Changing a minibinder against RuvC

The target was the crossover junction endodeoxyribonuclease RuvC from Acidobacterium capsulatum.

Target sequence: MRIFGIDCGSEITGYGIVECPDGTPRSGQPDLRLIAFGGIRPAKKLTLAERLAFVHRELLTQLAAHQPDLVAVEEVFYSVNAKSALKLGHVRGVALLAAATAGLPIAEYAPLTIKSTVTGYGLAQKEQVQFMVARLLHMPEPPEPADAADALAIAICHIHHAQTIQAQQSR

Starting binder, 81 residues: PPLMETLEEFVEFLEETVDELIREHPEELSPEQQIKARNRRIAAAEDPEFARHVFEHYRAGKLSPEEKALLRALERQYLRR

Computed backbone of the complex, before any changes:
């Protein structure tokens, strides 16, 4: 399975593509393969509508290039202020639209779920999540920009979730 | 009192016990808990800052209920030896 993770941000939208081979791993851990990652940073001079169009076009380009099976996104966290929530909502709507336009199913994960799944510890810090992304994907350093590392974490979280469902059905 | 008294004991405990528990008593952990336990073992073995952070919370009794439940299952496996 190939999973396209998206980390929606007001200034940078991260994306990351992770693949997991078919079958049950011998160690009980998924064999994760890094496919691609990056950050989408619209120019500051663009209007809101122009920035959203840029993000949408770039996401469609990456979806077409990598042909994933599913798009994974982070759920909105309710403690953000109203202004920040609206800006994230705009970008998140664009990400959902890109996935739907590509005909792809969408999965959503809470921030705490992503963090606790990837590190095994719900109180882990962002740097520890990014470290684990590098470890699980066999990278010498955490990916940059950090938004791309966060997008990869979302994709890994989905792969782990999909494997828990498969393990329950095979038992 | 906590079963593991030093950081070295705690890391060694994770390294020795996680895969053993999952192999011998998979029913004690949900599939989701099994993945989390393995990722915690990897993180603790490869990141000394993470290992120390988790160990300090373990020693202080500051782990969440879910984290305590996972740790108790690992402690039960360790004591079965």
């Amino acid at each position: 399975m190939r999973i396209f993770g998206i980390d929606c941000g007001s200034e940078i939208t991260g994306y990351g593509i992770v693949e997991c081979p078919d079958g049950t791993p011998r160690s009980g851990q998924p064999d994760l393969r890094l496919i691609a990652f990056g950050g989408i940073r619209p120019a500051k001079k663009l209007t809101l509508a122009e920035r959203l169009a840029f993000v949408h076009r770039e996401l469609l380009t990456q979806l077409a290039a990598h042909q994933p099976d599913l798009v994974a996104v982070e759920e909105v966290f309710y403690s953000v202020n109203a202004k920040s929530a609206l800006k994230l909502g705009h970008v998140r709507g664009v990400a959902l639209l890109a996935a739907a336009t590509a005909g792809l199913p969408i999965a959503e994960y809470a921030p705490l779920t992503i963090k606790s799944t990837v590190t095994g510890y719900g109180l882990a810090q962002k740097e520890q999540v990014q470290f684990m992304v590098a470890r699980l994907l066999h990278m010498p350093e955490p990916p940059e920009p950090a938004d791309a590392a966060d997008a990869l974490a979302i994709a890994i979280c989905h792969i782990h979730h999909a494997q828990t469902i498969q393990a329950q059905q095979s038992r | 009192p906590p079963l593991m008294e030093t950081l070295e004991e705690f890391v060694e405990f994770l390294e020795e016990t996680v895969d053993e528990l999952i192999r011998e008593h998979p029913e004690e952990l949900s599939p989701e808990q099994q993945i989390k336990a393995r990722n915690r073992r990897i993180a603790a073995a490869e990141d000394p800052e993470f290992a120390r952070h988790v160990f300090e919370h373990y020693r202080a009794g500051k782990l969440s209920p879910e984290e305590k439940a996972l740790l108790r299952a690992l402690e039960r496996q360790y004591l079965r030896r």

Every structure and binding outcome described here was computed, not measured.

The first mutant combined three changes to the binder, E12R, E32A and A43L, and its predicted affinity stood far above that of the starting design. Position 12, in helix 1, had no steady contact with the target before or after, and position 32, in helix 2, only grazed target T164 in both forms. Further along helix 2, A43 had touched just target M132, whereas L43 also reached target T119, Q128 and F131. Binder N39 and R40 gained contacts with target T119, while binder D47 lost its packing against target F131 and binder H57 its hydrogen bond to target Y121. Leucine plausibly filled a largely nonpolar hollow that alanine left open, although the gain could not be assigned to any single change. All three were carried forward in what became the current lead.

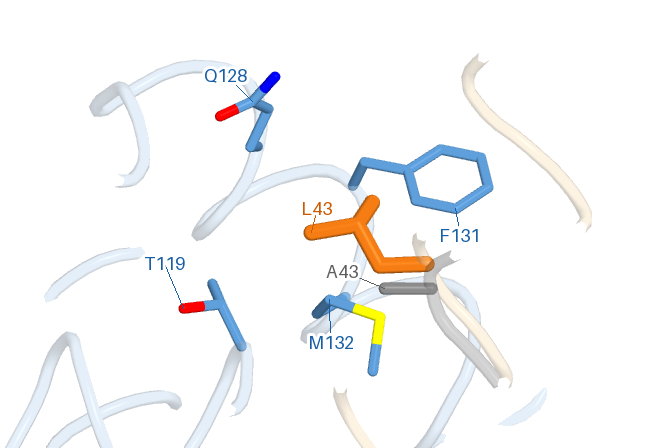
The A43L change, with the old side chain in gray, the new one in orange, and target T119, Q128, F131 and M132 in blue. Each close-up shows one of several predicted models, with close polar atoms joined by dashes; a bond that most other predictions lack is treated as absent in the text.

With E67P, in helix 4, the binder was predicted to hold the target more weakly than the current lead did. Glutamate and proline both rested against target Y121, so the contacts did not explain the drop. Proline lacks the backbone amide hydrogen that helices use for hydrogen bonding, and it may have disturbed this one. E67 stayed.

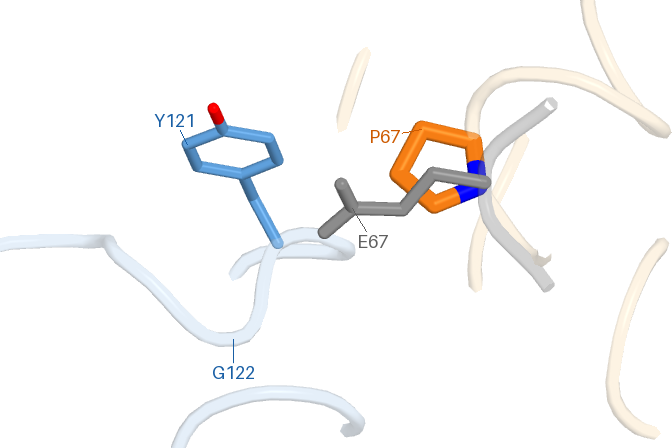
The E67P change beside target Y121 and G122.

There was reason to expect that F50N, in helix 3, made binding weaker. The phenylalanine ring had lain against target Y121 and Q128, and asparagine replaced that packing with a hydrogen bond to Q128. Its neighbours shifted too: binder L43 traded target T119 for Y121, binder D47 met target F131, and binder H53 met target Q125. A small polar side chain apparently could not make up for the broad surface of a ring, and F50 was retained.

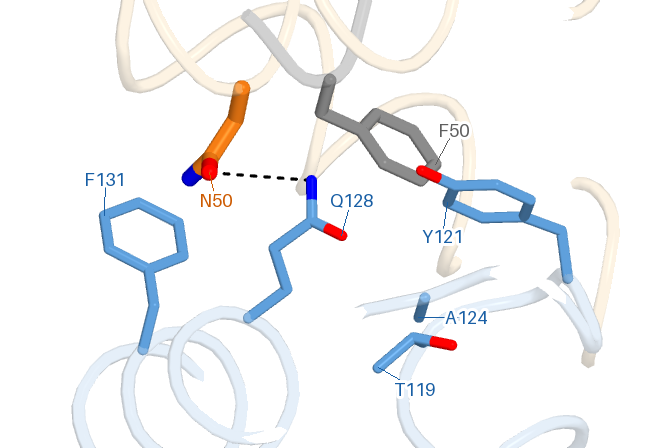
The F50N change among target T119, Y121, A124, Q128 and F131.

Following N39H, L43I and E67Y together, the target was predicted to be bound far worse than by the current lead. The mutant could not be placed on the target with confidence, so only the old contacts offered clues. Binder N39, in helix 2, had hydrogen-bonded to the backbone of target T117 and V118 and packed against target V118, T119 and M132. Such bonds demand a precise geometry that histidine may not have matched. Isoleucine also altered the shape at binder position 43, and tyrosine added bulk where E67 had met target Y121. Any of these could have been responsible, and none was kept.

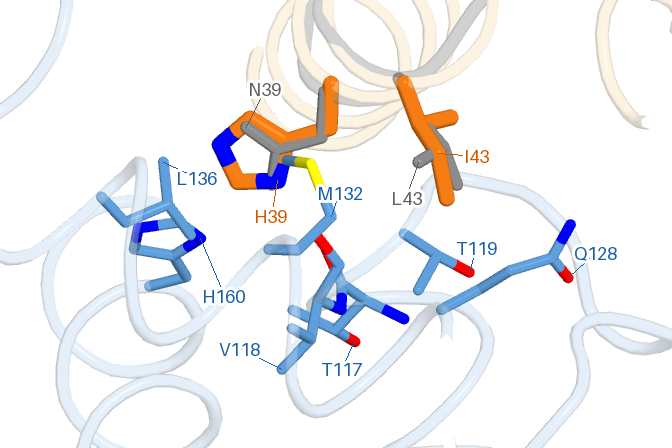
The N39H and L43I changes with target T117, V118, T119, Q128, M132, L136 and H160.

E46Q, in helix 2, was modelled as a roughly affinity-neutral change. Glutamate had packed against target F131 and formed a salt bridge with target R135. Glutamine kept the F131 contact and both touched and hydrogen-bonded to R135, while binder L43 lost contact with target Q128. The negative charge therefore seemed dispensable when a polar side chain of similar length took its place. With no clear gain, the current lead kept E46.

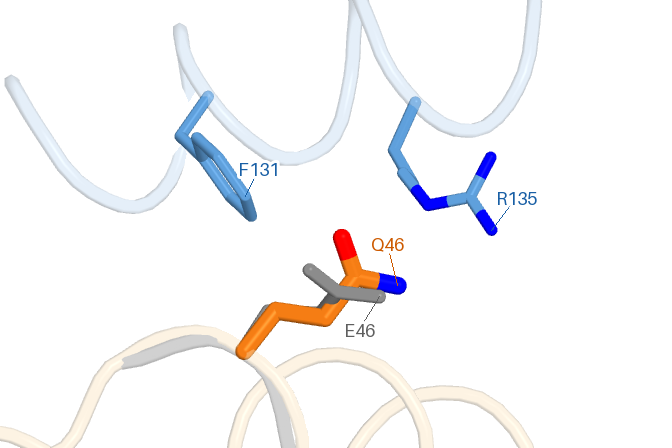
The E46Q change next to target F131 and R135.

After H53D, in helix 3, computed affinity stood above that of the current lead. Aspartate packed against target Y121 and hydrogen-bonded to it, just as histidine had. The differences lay elsewhere: binder H57, a helical turn away, regained its hydrogen bond to target Y121 and came to rest on target L123, while binder L43 lost target Q128. The shorter side chain may have let helix 3 settle more favourably around the tyrosine, a reminder to inspect the neighbours of a changed residue as well. H53D joined the current lead.

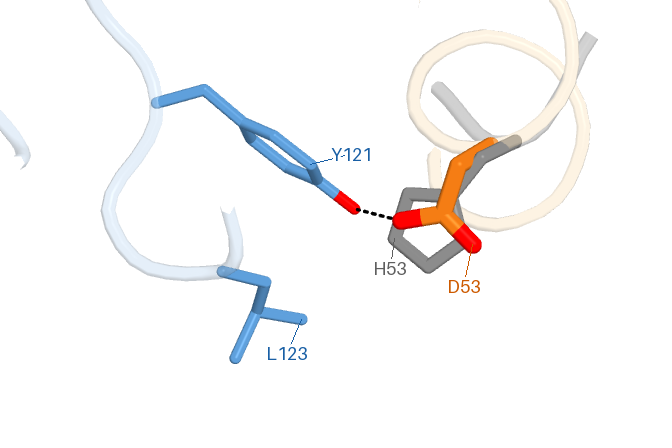
The H53D change with target Y121 and L123.

Had L43Y been adopted, the target would have been held far more weakly, according to the prediction. Leucine had nestled against target T119, F131 and M132, whereas the tyrosine mutant yielded no reliable bound arrangement. Because this change came alone, it showed that position 43 was itself sensitive. The hollow probably had room for leucine but not for a long, rigid ring tipped with a hydroxyl. L43 remained.

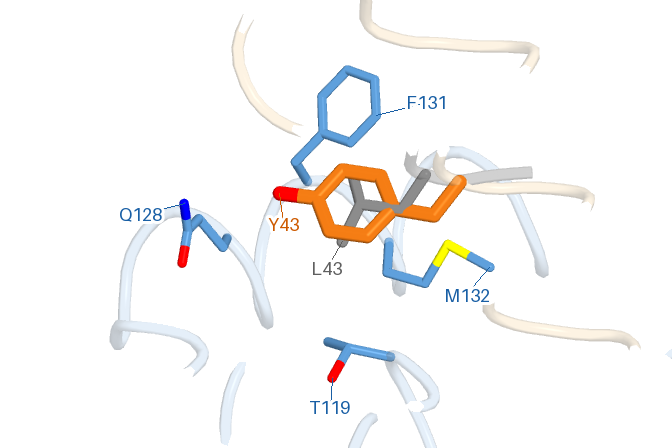
The L43Y change among target T119, Q128, F131 and M132.

The next mutant carried L29Y, in a binder loop, and there was reason to expect much weaker binding. Neither leucine nor tyrosine made a lasting contact with the target, so the interface offered no explanation. One possibility was that leucine helped support the binder's own fold in a way that tyrosine could not. The change was dropped.

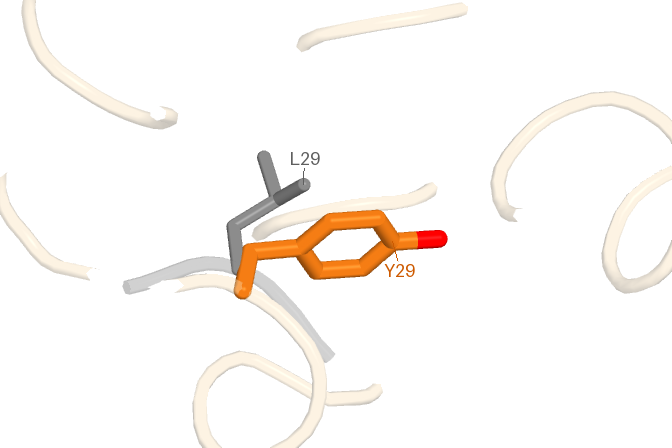
The L29Y change, with no target residue near enough to be drawn.

Following D47V, in the loop between helices 2 and 3, the target was expected to be bound worse than by the current lead. Aspartate had only brushed target Q128, while valine packed against target F131. An added nonpolar contact was thus no guarantee of improvement. Aspartate often stabilizes turns and caps the start of a helix, and losing such a role may have cost more than the contact returned. D47 was kept.

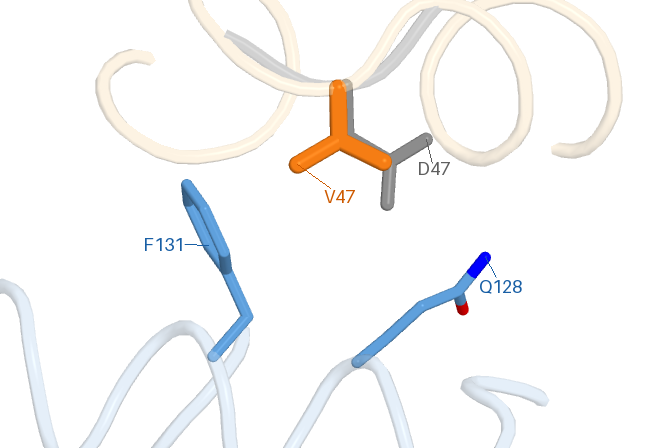
The D47V change near target Q128 and F131.

R40Y, in helix 2, was computed to be a strongly affinity-reducing change. Arginine had packed against target G120 and hydrogen-bonded to its backbone, while its own backbone bonded to that of target T119. Tyrosine preserved the T119 bond and the G120 packing, lost the G120 hydrogen bond, and added contact with target Y121. Either the missing bond or the bulky ring might have mattered, and this mutant alone could not separate them. The current lead was unchanged.

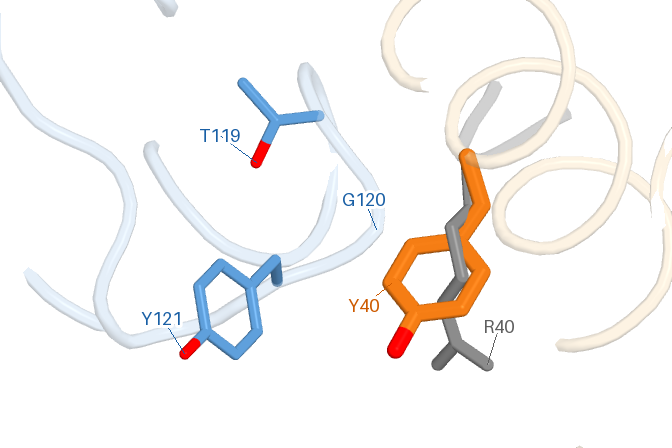
The R40Y change beside target T119, G120 and Y121.

Predicted affinity after R40M, at the same position, stood above that of the current lead. Methionine likewise kept the backbone bond to target T119 and the packing against target G120 while giving up the G120 hydrogen bond, so that loss alone was unlikely to explain the tyrosine result. Elsewhere, binder K36 gained contact with target S116, binder F50 with target T119, and binder L63 with target Y121. A slim, flexible, uncharged side chain seemed to let the surrounding surfaces fit together better than arginine or a stiff ring did. R40M was carried forward.

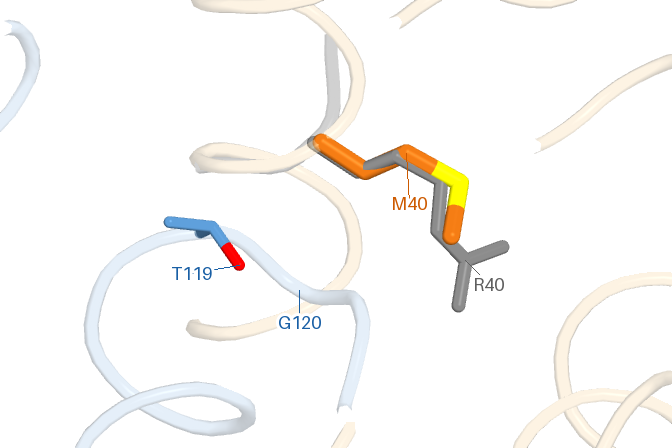
The R40M change beside target T119 and G120.

F50N was then tried on this updated lead, and the mutant was predicted to hold the target far more weakly. Phenylalanine had by now been packing against target T119, Y121 and Q128, and asparagine left only a backbone hydrogen bond with Q128. Binder L43 moved from target T119 to Q128, and binder D53 lost its hydrogen bond to target Y121. The penalty was larger than before, perhaps because more of the interface had come to depend on the ring. F50 again stayed.

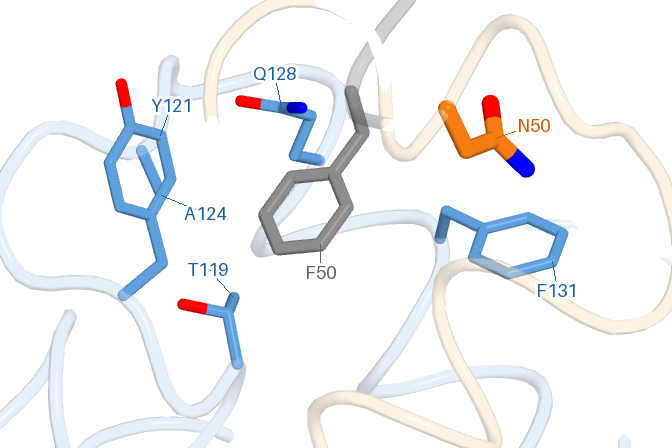
The F50N change with target T119, Y121, A124, Q128 and F131.

K36D, in helix 2, gave reason to expect weaker binding. Lysine had stretched along target S116, T117 and G120, but aspartate reached only G120. The long hydrocarbon portion of lysine probably supplied packing that a short side chain could not, though the reversed charge may also have contributed. The current lead kept K36.

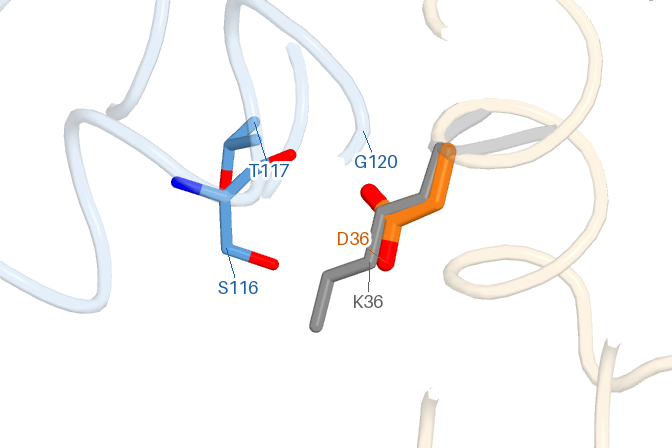
The K36D change alongside target S116, T117 and G120.

Following D53Y, the target was modelled as bound far worse than by the current lead. The hydrogen bond and packing between aspartate and target Y121 gave way to glancing contacts with target Y121 and Q125, and binder H57 lost its hold on target L123. Predictions at this position thus ran from aspartate through histidine to tyrosine in declining order, consistent with a preference for a compact hydrogen-bonding group, possibly helped by negative charge. D53 was retained.

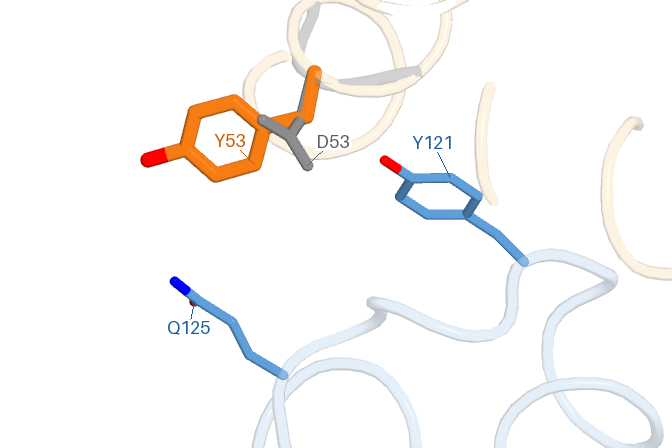
The D53Y change near target Y121 and Q125.

The combination of L43V, V54T and E67Q was predicted to reduce affinity greatly. Valine at 43 still touched target T119 and M132 but no longer reached F131. In helix 3, V54 had packed against target Y121, which the more polar threonine scarcely met. Glutamine at 67 stayed against Y121, but the hydrogen bond to the target backbone moved from G122 to G120. Thinner nonpolar packing against the target's aromatic rings was a plausible cause, though the share of each change was unknown. None was adopted.

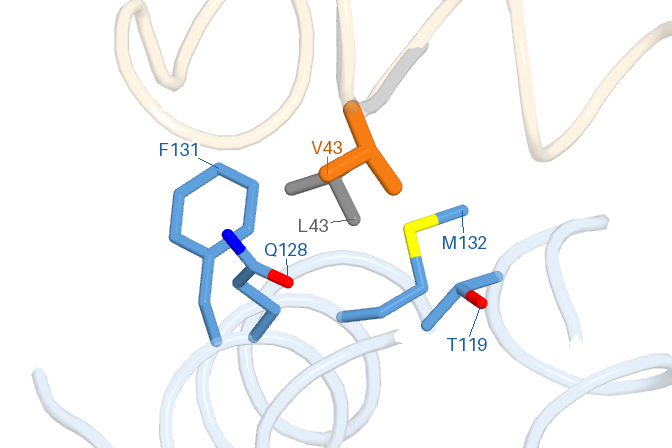
The L43V change among target T119, Q128, F131 and M132.

After M40T, R41Y and L43E, all in helix 2, computed affinity stood far below that of the current lead. No trustworthy placement on the target emerged, so new contacts could not be read. Previously, binder M40 had engaged target T119 and G120, binder R41 had made no steady contact, and binder L43 had packed against target T119, F131 and M132. Burying a charged glutamate in that last setting would probably have been costly, but the other changes could not be ruled out. The mutant was set aside.

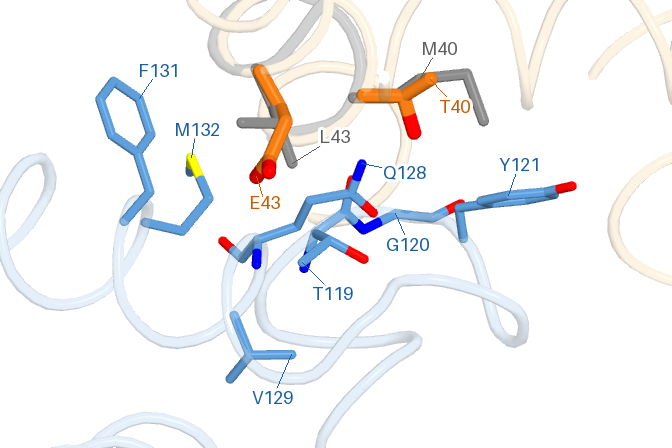
The L43E and M40T changes, laid onto the earlier design's pose, with target T119, G120, Y121, Q128, V129, F131 and M132.

The best design overall carried E12R, E32A, R40M, A43L and H53D. It was predicted to bind far better than the starting design, and its interface was modelled with confidence.

Final sequence: PPLMETLEEFVRFLEETVDELIREHPEELSPAQQIKARNMRILAAEDPEFARDVFEHYRAGKLSPEEKALLRALERQYLRR

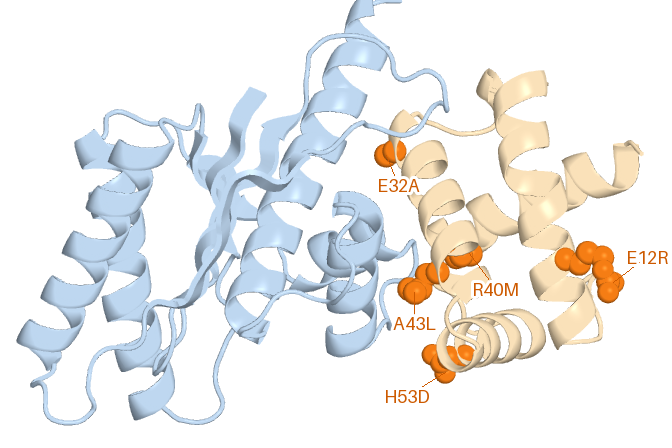
The whole final complex, with the target in pale blue, the binder in pale orange, and side chains that differ from the start as orange spheres.

Taken together, the predictions favoured a binder that laid helix 2 along target residues S116 to G120 and across target F131 and M132. At binder position 43 they favoured the medium-sized, nonpolar leucine. Tyrosine alone fared far worse, as did the combined mutants containing isoleucine, valine or glutamate. Position 40 did best with flexible methionine, position 36 preferred long lysine to aspartate, and position 46 accepted either glutamate or glutamine opposite target R135. Binder N39 supplied hydrogen bonds to the target backbone, although it was never changed on its own. Binder P31, I35, R38 and I42 also met the target but went untested.

The other focus was target Y121, surrounded by binder F50, D53, V54, H57, L63 and E67. Here the predictions favoured an aromatic ring at 50 and a small hydrogen-bonding side chain at 53, and offered no reason to replace V54 or E67. They argued against tyrosine at 40, 43 or 53, asparagine at 50 and proline at 67. They also favoured keeping the binder's loop residues L29 and D47, whose replacements lowered predicted binding even though the originals had little or no contact with the target.